User: The target is a ChrR-like cupin domain-containing protein from unclassified Candidatus Rokubacteria.

Target sequence: MTDTPPSLFVDVAGRPWQERRPGIHWKVLWEEGDRRAVLMRYAPGAAIPRHRHLGDEQIFVLEGSVTDDTGTCTRGNYARRPPGCVHAVVSPGGALVLAIMTGGTEPVETVARDARHR

Starting nanobody, numbered sequentially: QVQLQESGGGLVQAGGSLRLSCAASGRTSGGLIMGWFRQAPGKEREFVAAIDVKDGSTYDADSVKGRFAISRDNAKNTVYLQMNSLKPEDTAVYYCAALDLSLDFDESEPYNYWGQGTQVTVSS

Predicted structure:
Amino acid sequence: MTDTPPSLFVDVAGRPWQERRPGIHWKVLWEEGDRRAVLMRYAPGAAIPRHRHLGDEQIFVLEGSVTDDTGTCTRGNYARRPPGCVHAVVSPGGALVLAIMTGGTEPVETVARDARHR
Amino acid sequence: QVQLQESGGGLVQAGGSLRLSCAASGRTSGGLIMGWFRQAPGKEREFVAAIDVKDGSTYDADSVKGRFAISRDNAKNTVYLQMNSLKPEDTAVYYCAALDLSLDFDESEPYNYWGQGTQVTVSS
């Protein structure tokens, strides 16, 4: 055994697509505890209902775009969902996205909490 | 709820242009994405283009980028697909579709509403 973990090299083409949600598939590139990196594929119109991120998520868009209520991340661009971020995400034309995330998400009611309390 | 009516299909020579229209009727709350899919014989239906009718953001498939442009006329509740530099491989039935962001999504059918389709034939 080595004292340091080696680099991980992944043959992405050799990994199977797994359905995560309707219209959303991913390939897990690596996973340790609650941390993972995945390649996500959104079919056109695929969406993730309103949810809260419990940890950090970083994405890089390889093809297409993903959109939430505050903006759109297109090919070649980066977005970060910090812990506590609440949004719904849709990909109207489909997308291919590298995502690195810690923790998971939890569903949230469709009405924004801050709008209700003001 | 939302009903979609396509028009504008037809026969055109390669290199030509067509404009498809899709008129929406019925209840239109905010958060509607309208777009176009196409299906050629023996092929799976594929995404072409979409527009967020509220803010005008557009989304195009790579296969049509630079040749097709989607637009909207909110006064008429209509979206248009301008198709330029048409190629024989663009021959297909074109379907208008809409995605209502304010509803719970159907797990198997993210776009909730579909038109009947309009044929586009591009002759070589």

All structures and binding outcomes here are computed predictions, not assay results.

What does I33L+Y111L do to the binder?

Expert: Predicted affinity falls. In the parent, the best design so far, binder Ile33 in CDR1 rests on target Pro92. Binder Tyr111 in CDR3 lies against target Gly45 and hydrogen-bonds to the Pro92 backbone. Leucine's side chain cannot make that bond, which may be why the mutant has no reliable pose.

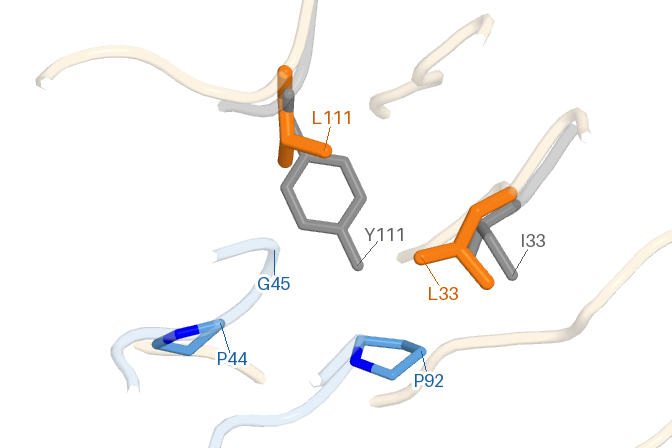
I33L+Y111L is overlaid on the parent's pose, with old side chains gray, new ones orange, and target Pro44, Gly45 and Pro92 blue. Here and below, any dashes link polar atoms that lie close in one sampled model; the text counts only contacts that most of the models share.

User: What about A50L+Y111K?

Expert: It ranks lower and cannot be placed with confidence. Leucine adds bulk in CDR2, where binder Ala50 just grazes target Pro92, while lysine replaces the Tyr111 ring with a flexible, charged chain. Either could disturb this patch.

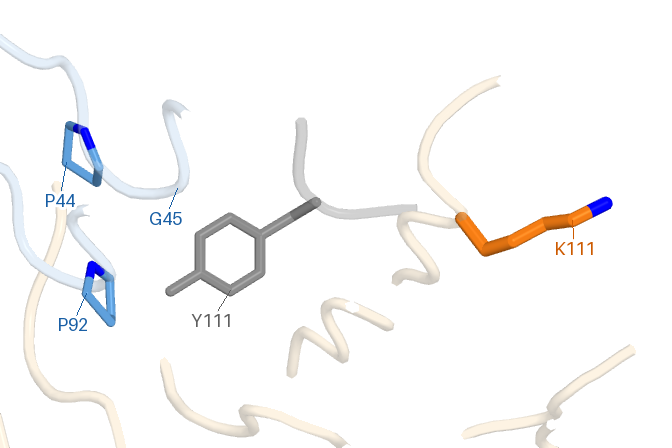
Y111K is overlaid on the parent's pose near target Pro44, Gly45 and Pro92.

User: And Y59V+Y111M?

Expert: This pair is expected to reduce affinity. Both binder tyrosines meet target Pro92 in the parent, Tyr59 through packing and Tyr111 through its hydrogen bond. The replacements are hydrophobic but lack rings and hydroxyls, and no dependable binding mode emerges.

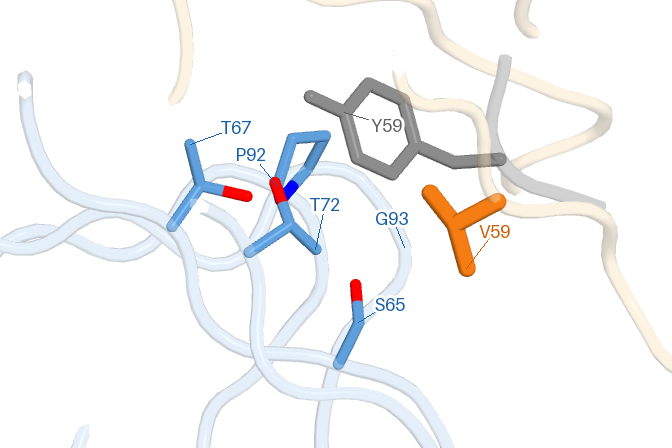
Y59V is shown with target Ser65, Pro92 and Gly93.

User: How does L101N+P110M fare?

Expert: It ranks below the parent. In CDR3, binder Leu101 originally covers target Val90, and binder Pro110 sits against target Gly45 and Ala46. The new contacts are uncertain, but a polar amide may suit valine poorly, and losing proline may loosen the loop.

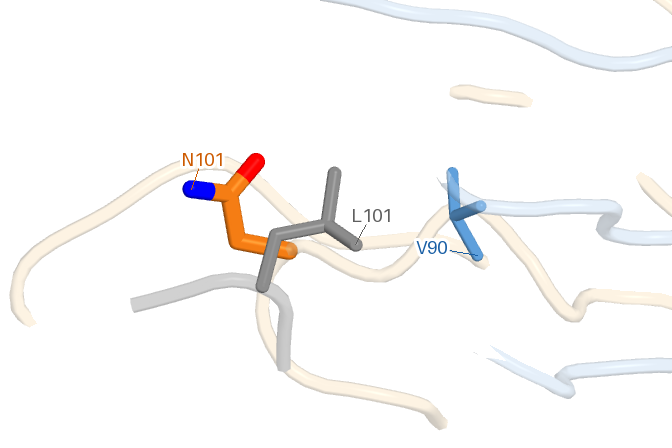
L101N is laid onto the parent's pose beside target Val90.

User: What about L101T+P110Y at the same positions?

Expert: Predicted affinity falls again, with no trustworthy pose. Threonine offers target Val90 less hydrocarbon than leucine does, and tyrosine may be too large for proline's place beside target Gly45 and Ala46.

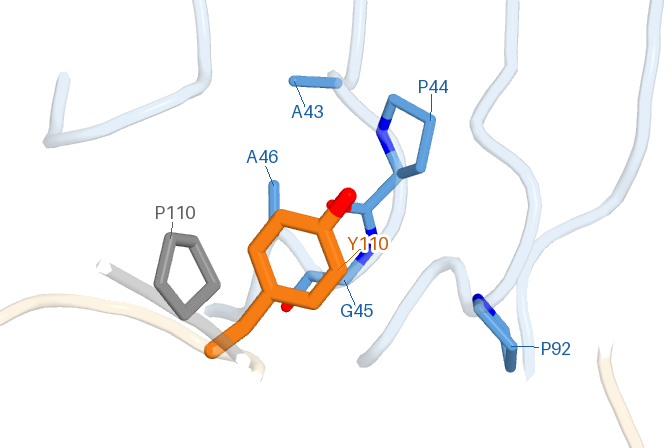
P110Y is laid onto the parent's pose near target Pro44, Gly45 and Ala46.

User: What happens with Y59M+E107M?

Expert: The design ranks lower. It gives up the binder Tyr59 ring on target Pro92 and the charge of binder Glu107, which only brushes target Pro22. The mutant's placement is unresolved, so contacts cannot say which loss matters.

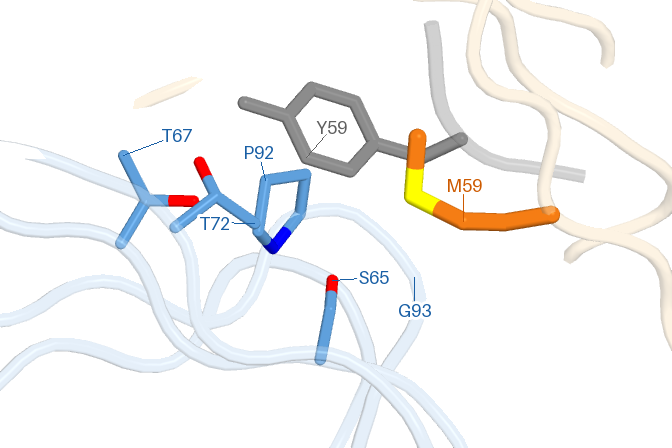
Y59M appears with target Ser65, Pro92 and Gly93.

User: And L99P+L101F?

Expert: These mutations are expected to reduce affinity. Both binder leucines lean on target Val90 in the parent, whereas the mutant finds no convincing position. Proline restricts the backbone and removes its amide hydrogen, so it may distort CDR3, though its effect is not isolated.

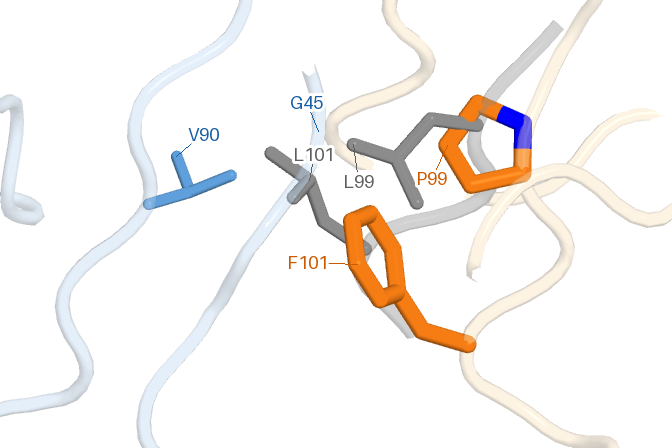
L99P+L101F is superimposed on the parent's pose near target Gly45 and Val90.

User: What does A50Y+F105M do?

Expert: Predicted affinity falls, so the starting design remains the parent. Binder Phe105 in CDR3 lies on target Ala47 beforehand, and no clear pose remains afterward. Both larger replacements for binder Ala50 appear in losing pairs, which may reflect limited room near target Pro92.

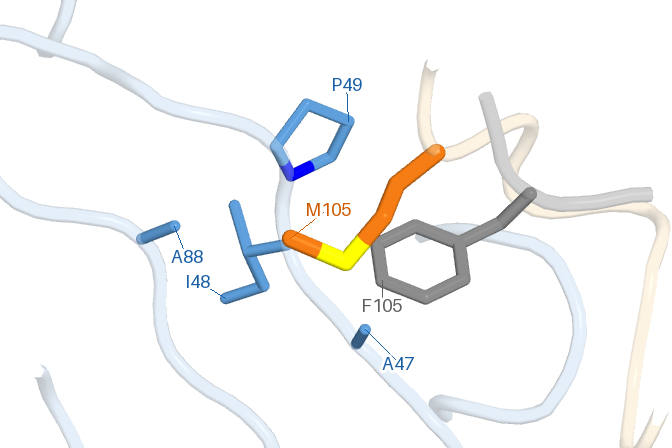
F105M is superimposed on the parent's pose near target Ala47, Pro49 and Ala88.

User: How about Y59S+L103V?

Expert: Predicted affinity rises, and this becomes the parent. Where binder Tyr59 pressed on target Pro92, serine lightly touches Ser65, Pro92 and Gly93. Binder residue 103 makes no lasting contact in either form, and binder Tyr111 loses its packing against target Gly45. The contacts do not readily explain the gain, though smaller side chains might let the binder settle differently.

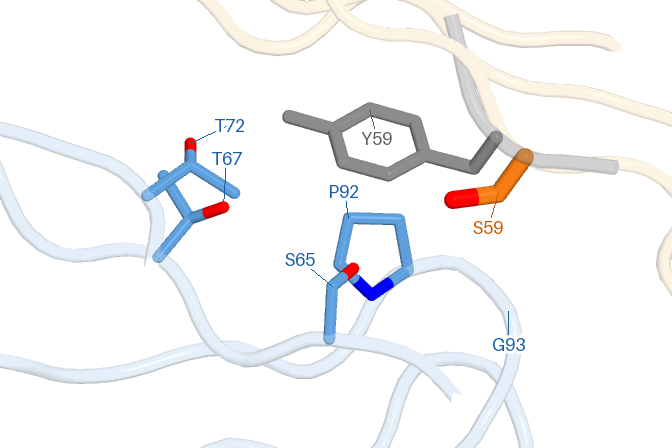
Y59S is shown with target Ser65, Pro92 and Gly93.

User: What comes of D52N+L101F?

Expert: It ranks higher, and both mutations carry forward. In the current parent, binder Leu101 reaches target Thr67, Asp68, Ala88 and Val90. Phenylalanine keeps these and adds Asp69, suggesting that its broad ring covers the patch better. Binder residue 52 in CDR2 skims target Thr67 and Thr72 before and after, although removing its charge could also contribute.

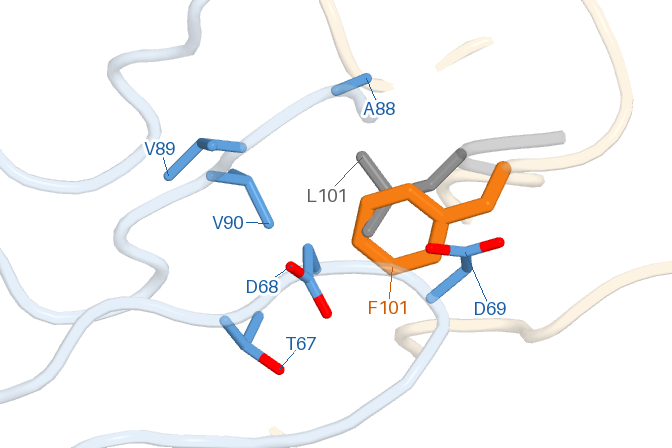
L101F is shown among target Thr67, Asp68, Asp69, Ala88 and Val90.

User: And E107P+P110V?

Expert: Predicted affinity falls sharply. In this parent, binder Glu107 forms a salt bridge with target Arg21 and lies against Pro22 and Pro49, while proline retains only Pro49. Binder Val110 adds target Gly45 and Ala46 to the Ala47 contact that Pro110 makes. That extra packing apparently cannot offset the lost charge pair or the relocation of a proline within CDR3.

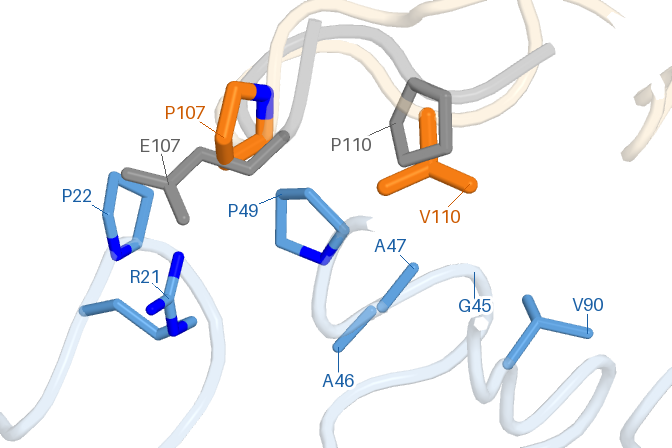
E107P+P110V appears with target Arg21, Pro22, Gly45, Ala47 and Pro49.

User: How does D55T+F101L compare?

Expert: It ranks far lower. Binder Asp55 in CDR2 hydrogen-bonds to target Thr72, whereas threonine rests on target Thr70. Leucine at binder position 101 loses target Thr67 and Asp69. The pose also shifts, separating binder Ser57 from its hydrogen-bond partner, target Thr72, and binder Phe47 from target Pro44. Despite new packing on target Gly45 and Pro92, losing the polar anchor and the ring together seems costly.

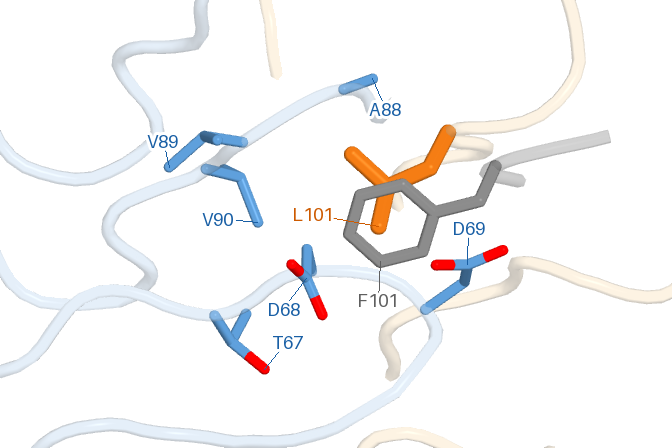
F101L is shown with target Thr67, Asp68, Asp69, Ala88 and Val90.

User: What about F105I+S108N?

Expert: This design is expected to enhance affinity and becomes the parent. Binder Phe105 lies across target Ala47, Ile48, Pro49 and Ala88, while isoleucine merely grazes Ala47, Pro49 and Ala88. Binder Asn108 likewise touches target Pro22 more lightly than serine does. Thinner contacts do not explain the improvement, but CDR3 may sit with less strain.

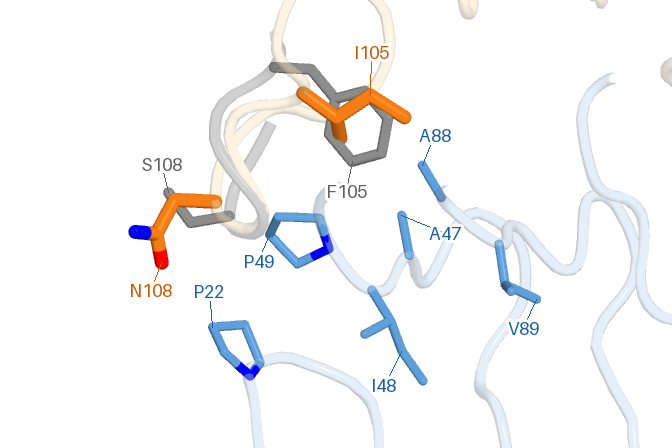
F105I+S108N appears with target Pro22, Ala47, Ile48, Pro49 and Ala88.

User: What does F101L+S102N do?

Expert: Predicted affinity falls. Binder Leu101 holds target Thr67, Asp68 and Val90 but gives up Asp69 and Ala88. Binder Asn102 keeps serine's faint contact with target Thr110 and also brushes Asp69. The lost ring is the likelier cause, since both designs that restore leucine rank lower.

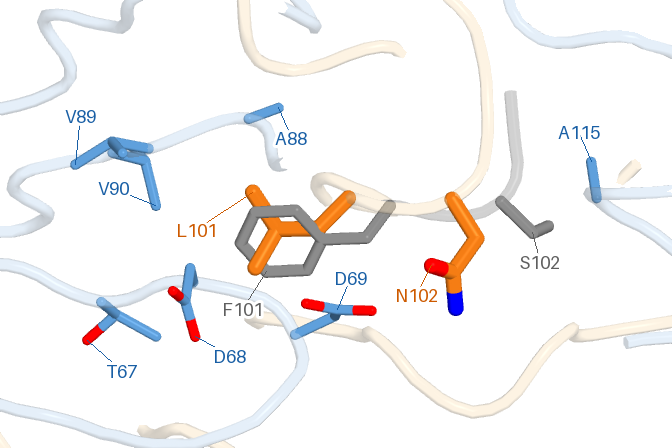
F101L+S102N is shown near target Thr67, Asp69, Ala88 and Val90.

User: And D104P+I105F?

Expert: It ranks below the parent. Binder Asp104 lies against target Glu109 and Thr110, hydrogen-bonding to both the backbone and side chain of Thr110. Proline keeps only the Thr110 packing. Binder Phe105 regains its broad contact around target Ala47 and Pro49, but that earlier belonged to the lower-ranked design too, so both mutations may contribute.

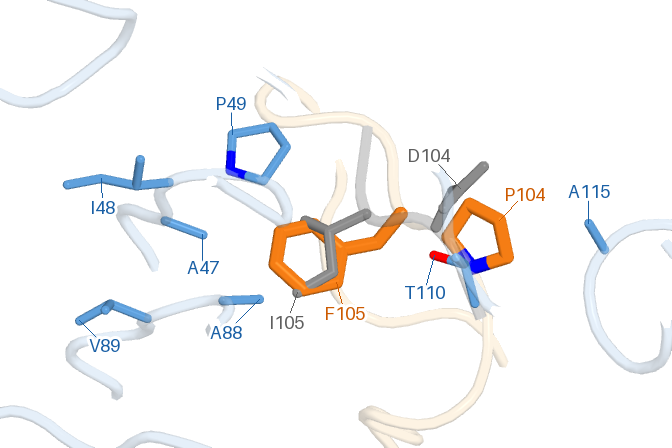
D104P+I105F appears with target Ala47, Pro49, Ala88 and Thr110.

User: How does S102N+N112Q fare?

Expert: Predicted affinity rises, making this the parent. Binder Ser102 just reaches target Thr110, and asparagine adds a light touch on Arg113. Binder residue 112 has no persistent target contact either way, so the contacts explain little. The result does support suspecting F101L in its earlier pairing with S102N.

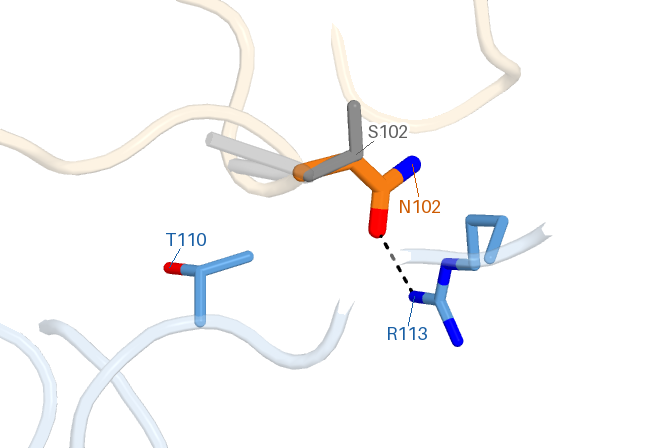
S102N is shown beside target Thr110 and Arg113.

User: What happens with F101Y+Y111N?

Expert: The pair is expected to reduce affinity greatly, and no reliable pose remains. Binder Phe101 spans target Thr67, Asp68, Asp69, Ala88 and Val90, where an added hydroxyl might fit poorly. Binder Tyr111 now only skims target Gly45 and Pro92, yet every design replacing it loses a clear pose. Its ring may support the shape of CDR3, though it is never mutated alone.

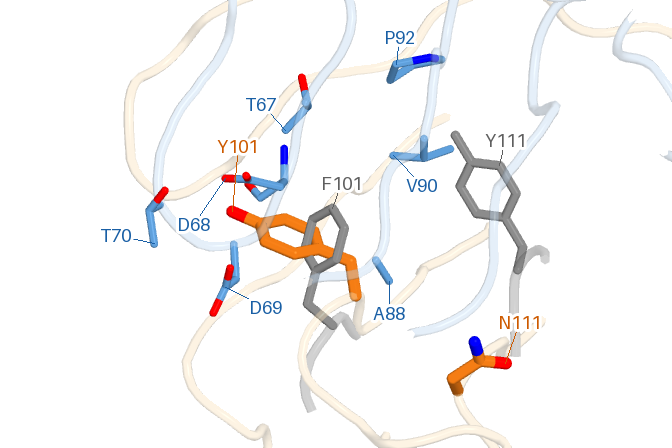
F101Y+Y111N is overlaid on the parent's pose near target Thr67, Asp69, Val90 and Pro92.

User: Which design is best overall, and what does this target want from a binder?

Expert: The best carries D52N+Y59S+L101F+S102N+L103V+F105I+S108N+N112Q. It ranks far higher than the start, and its interface is confidently predicted.

Its sequence is: QVQLQESGGGLVQAGGSLRLSCAASGRTSGGLIMGWFRQAPGKEREFVAAINVKDGSTSDADSVKGRFAISRDNAKNTVYLQMNSLKPEDTAVYYCAALDFNVDIDENEPYQYWGQGTQVTVSS

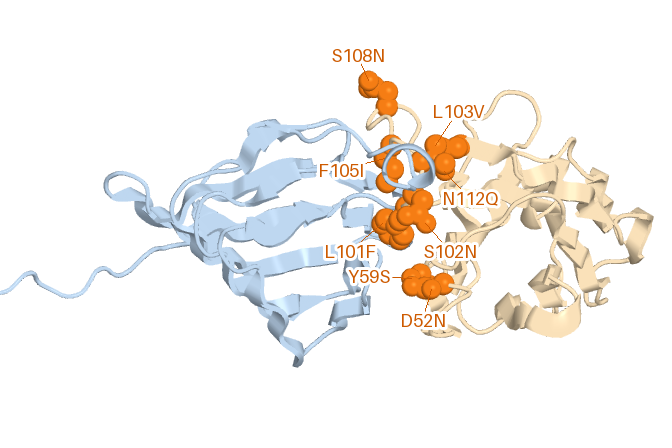
The whole final complex shows the target in pale blue, the binder in pale orange, and side chains that differ from the start as orange spheres.

The predictions favor hydrophobic cover around target Pro92 and Val90. Binder Ile33 and the small Ser59 meet Pro92, while framework Phe47 spans target Pro44, Pro92 and Gly93. Binder Leu99 and Phe101 cover Val90, with the ring extending to target Thr67, Asp68, Asp69 and Ala88. Binder Pro110 rests on target Ala47.

They also favor specific polar partners. Binder Asp55 and Ser57 hydrogen-bond to target Thr72, binder Asp104 bonds to target Thr110, and binder Glu107 pairs its negative charge with target Arg21.

Because mutations come in pairs, individual preferences remain inferences. The predictions argue against replacing binder Tyr111 or Pro110, enlarging Ala50, putting smaller or more polar residues at 101, or introducing proline at 99, 104 or 107. Extra packing is not always favored: the best design has smaller side chains at binder positions 59 and 105, and designs that gain packing while losing the polar anchors rank lower.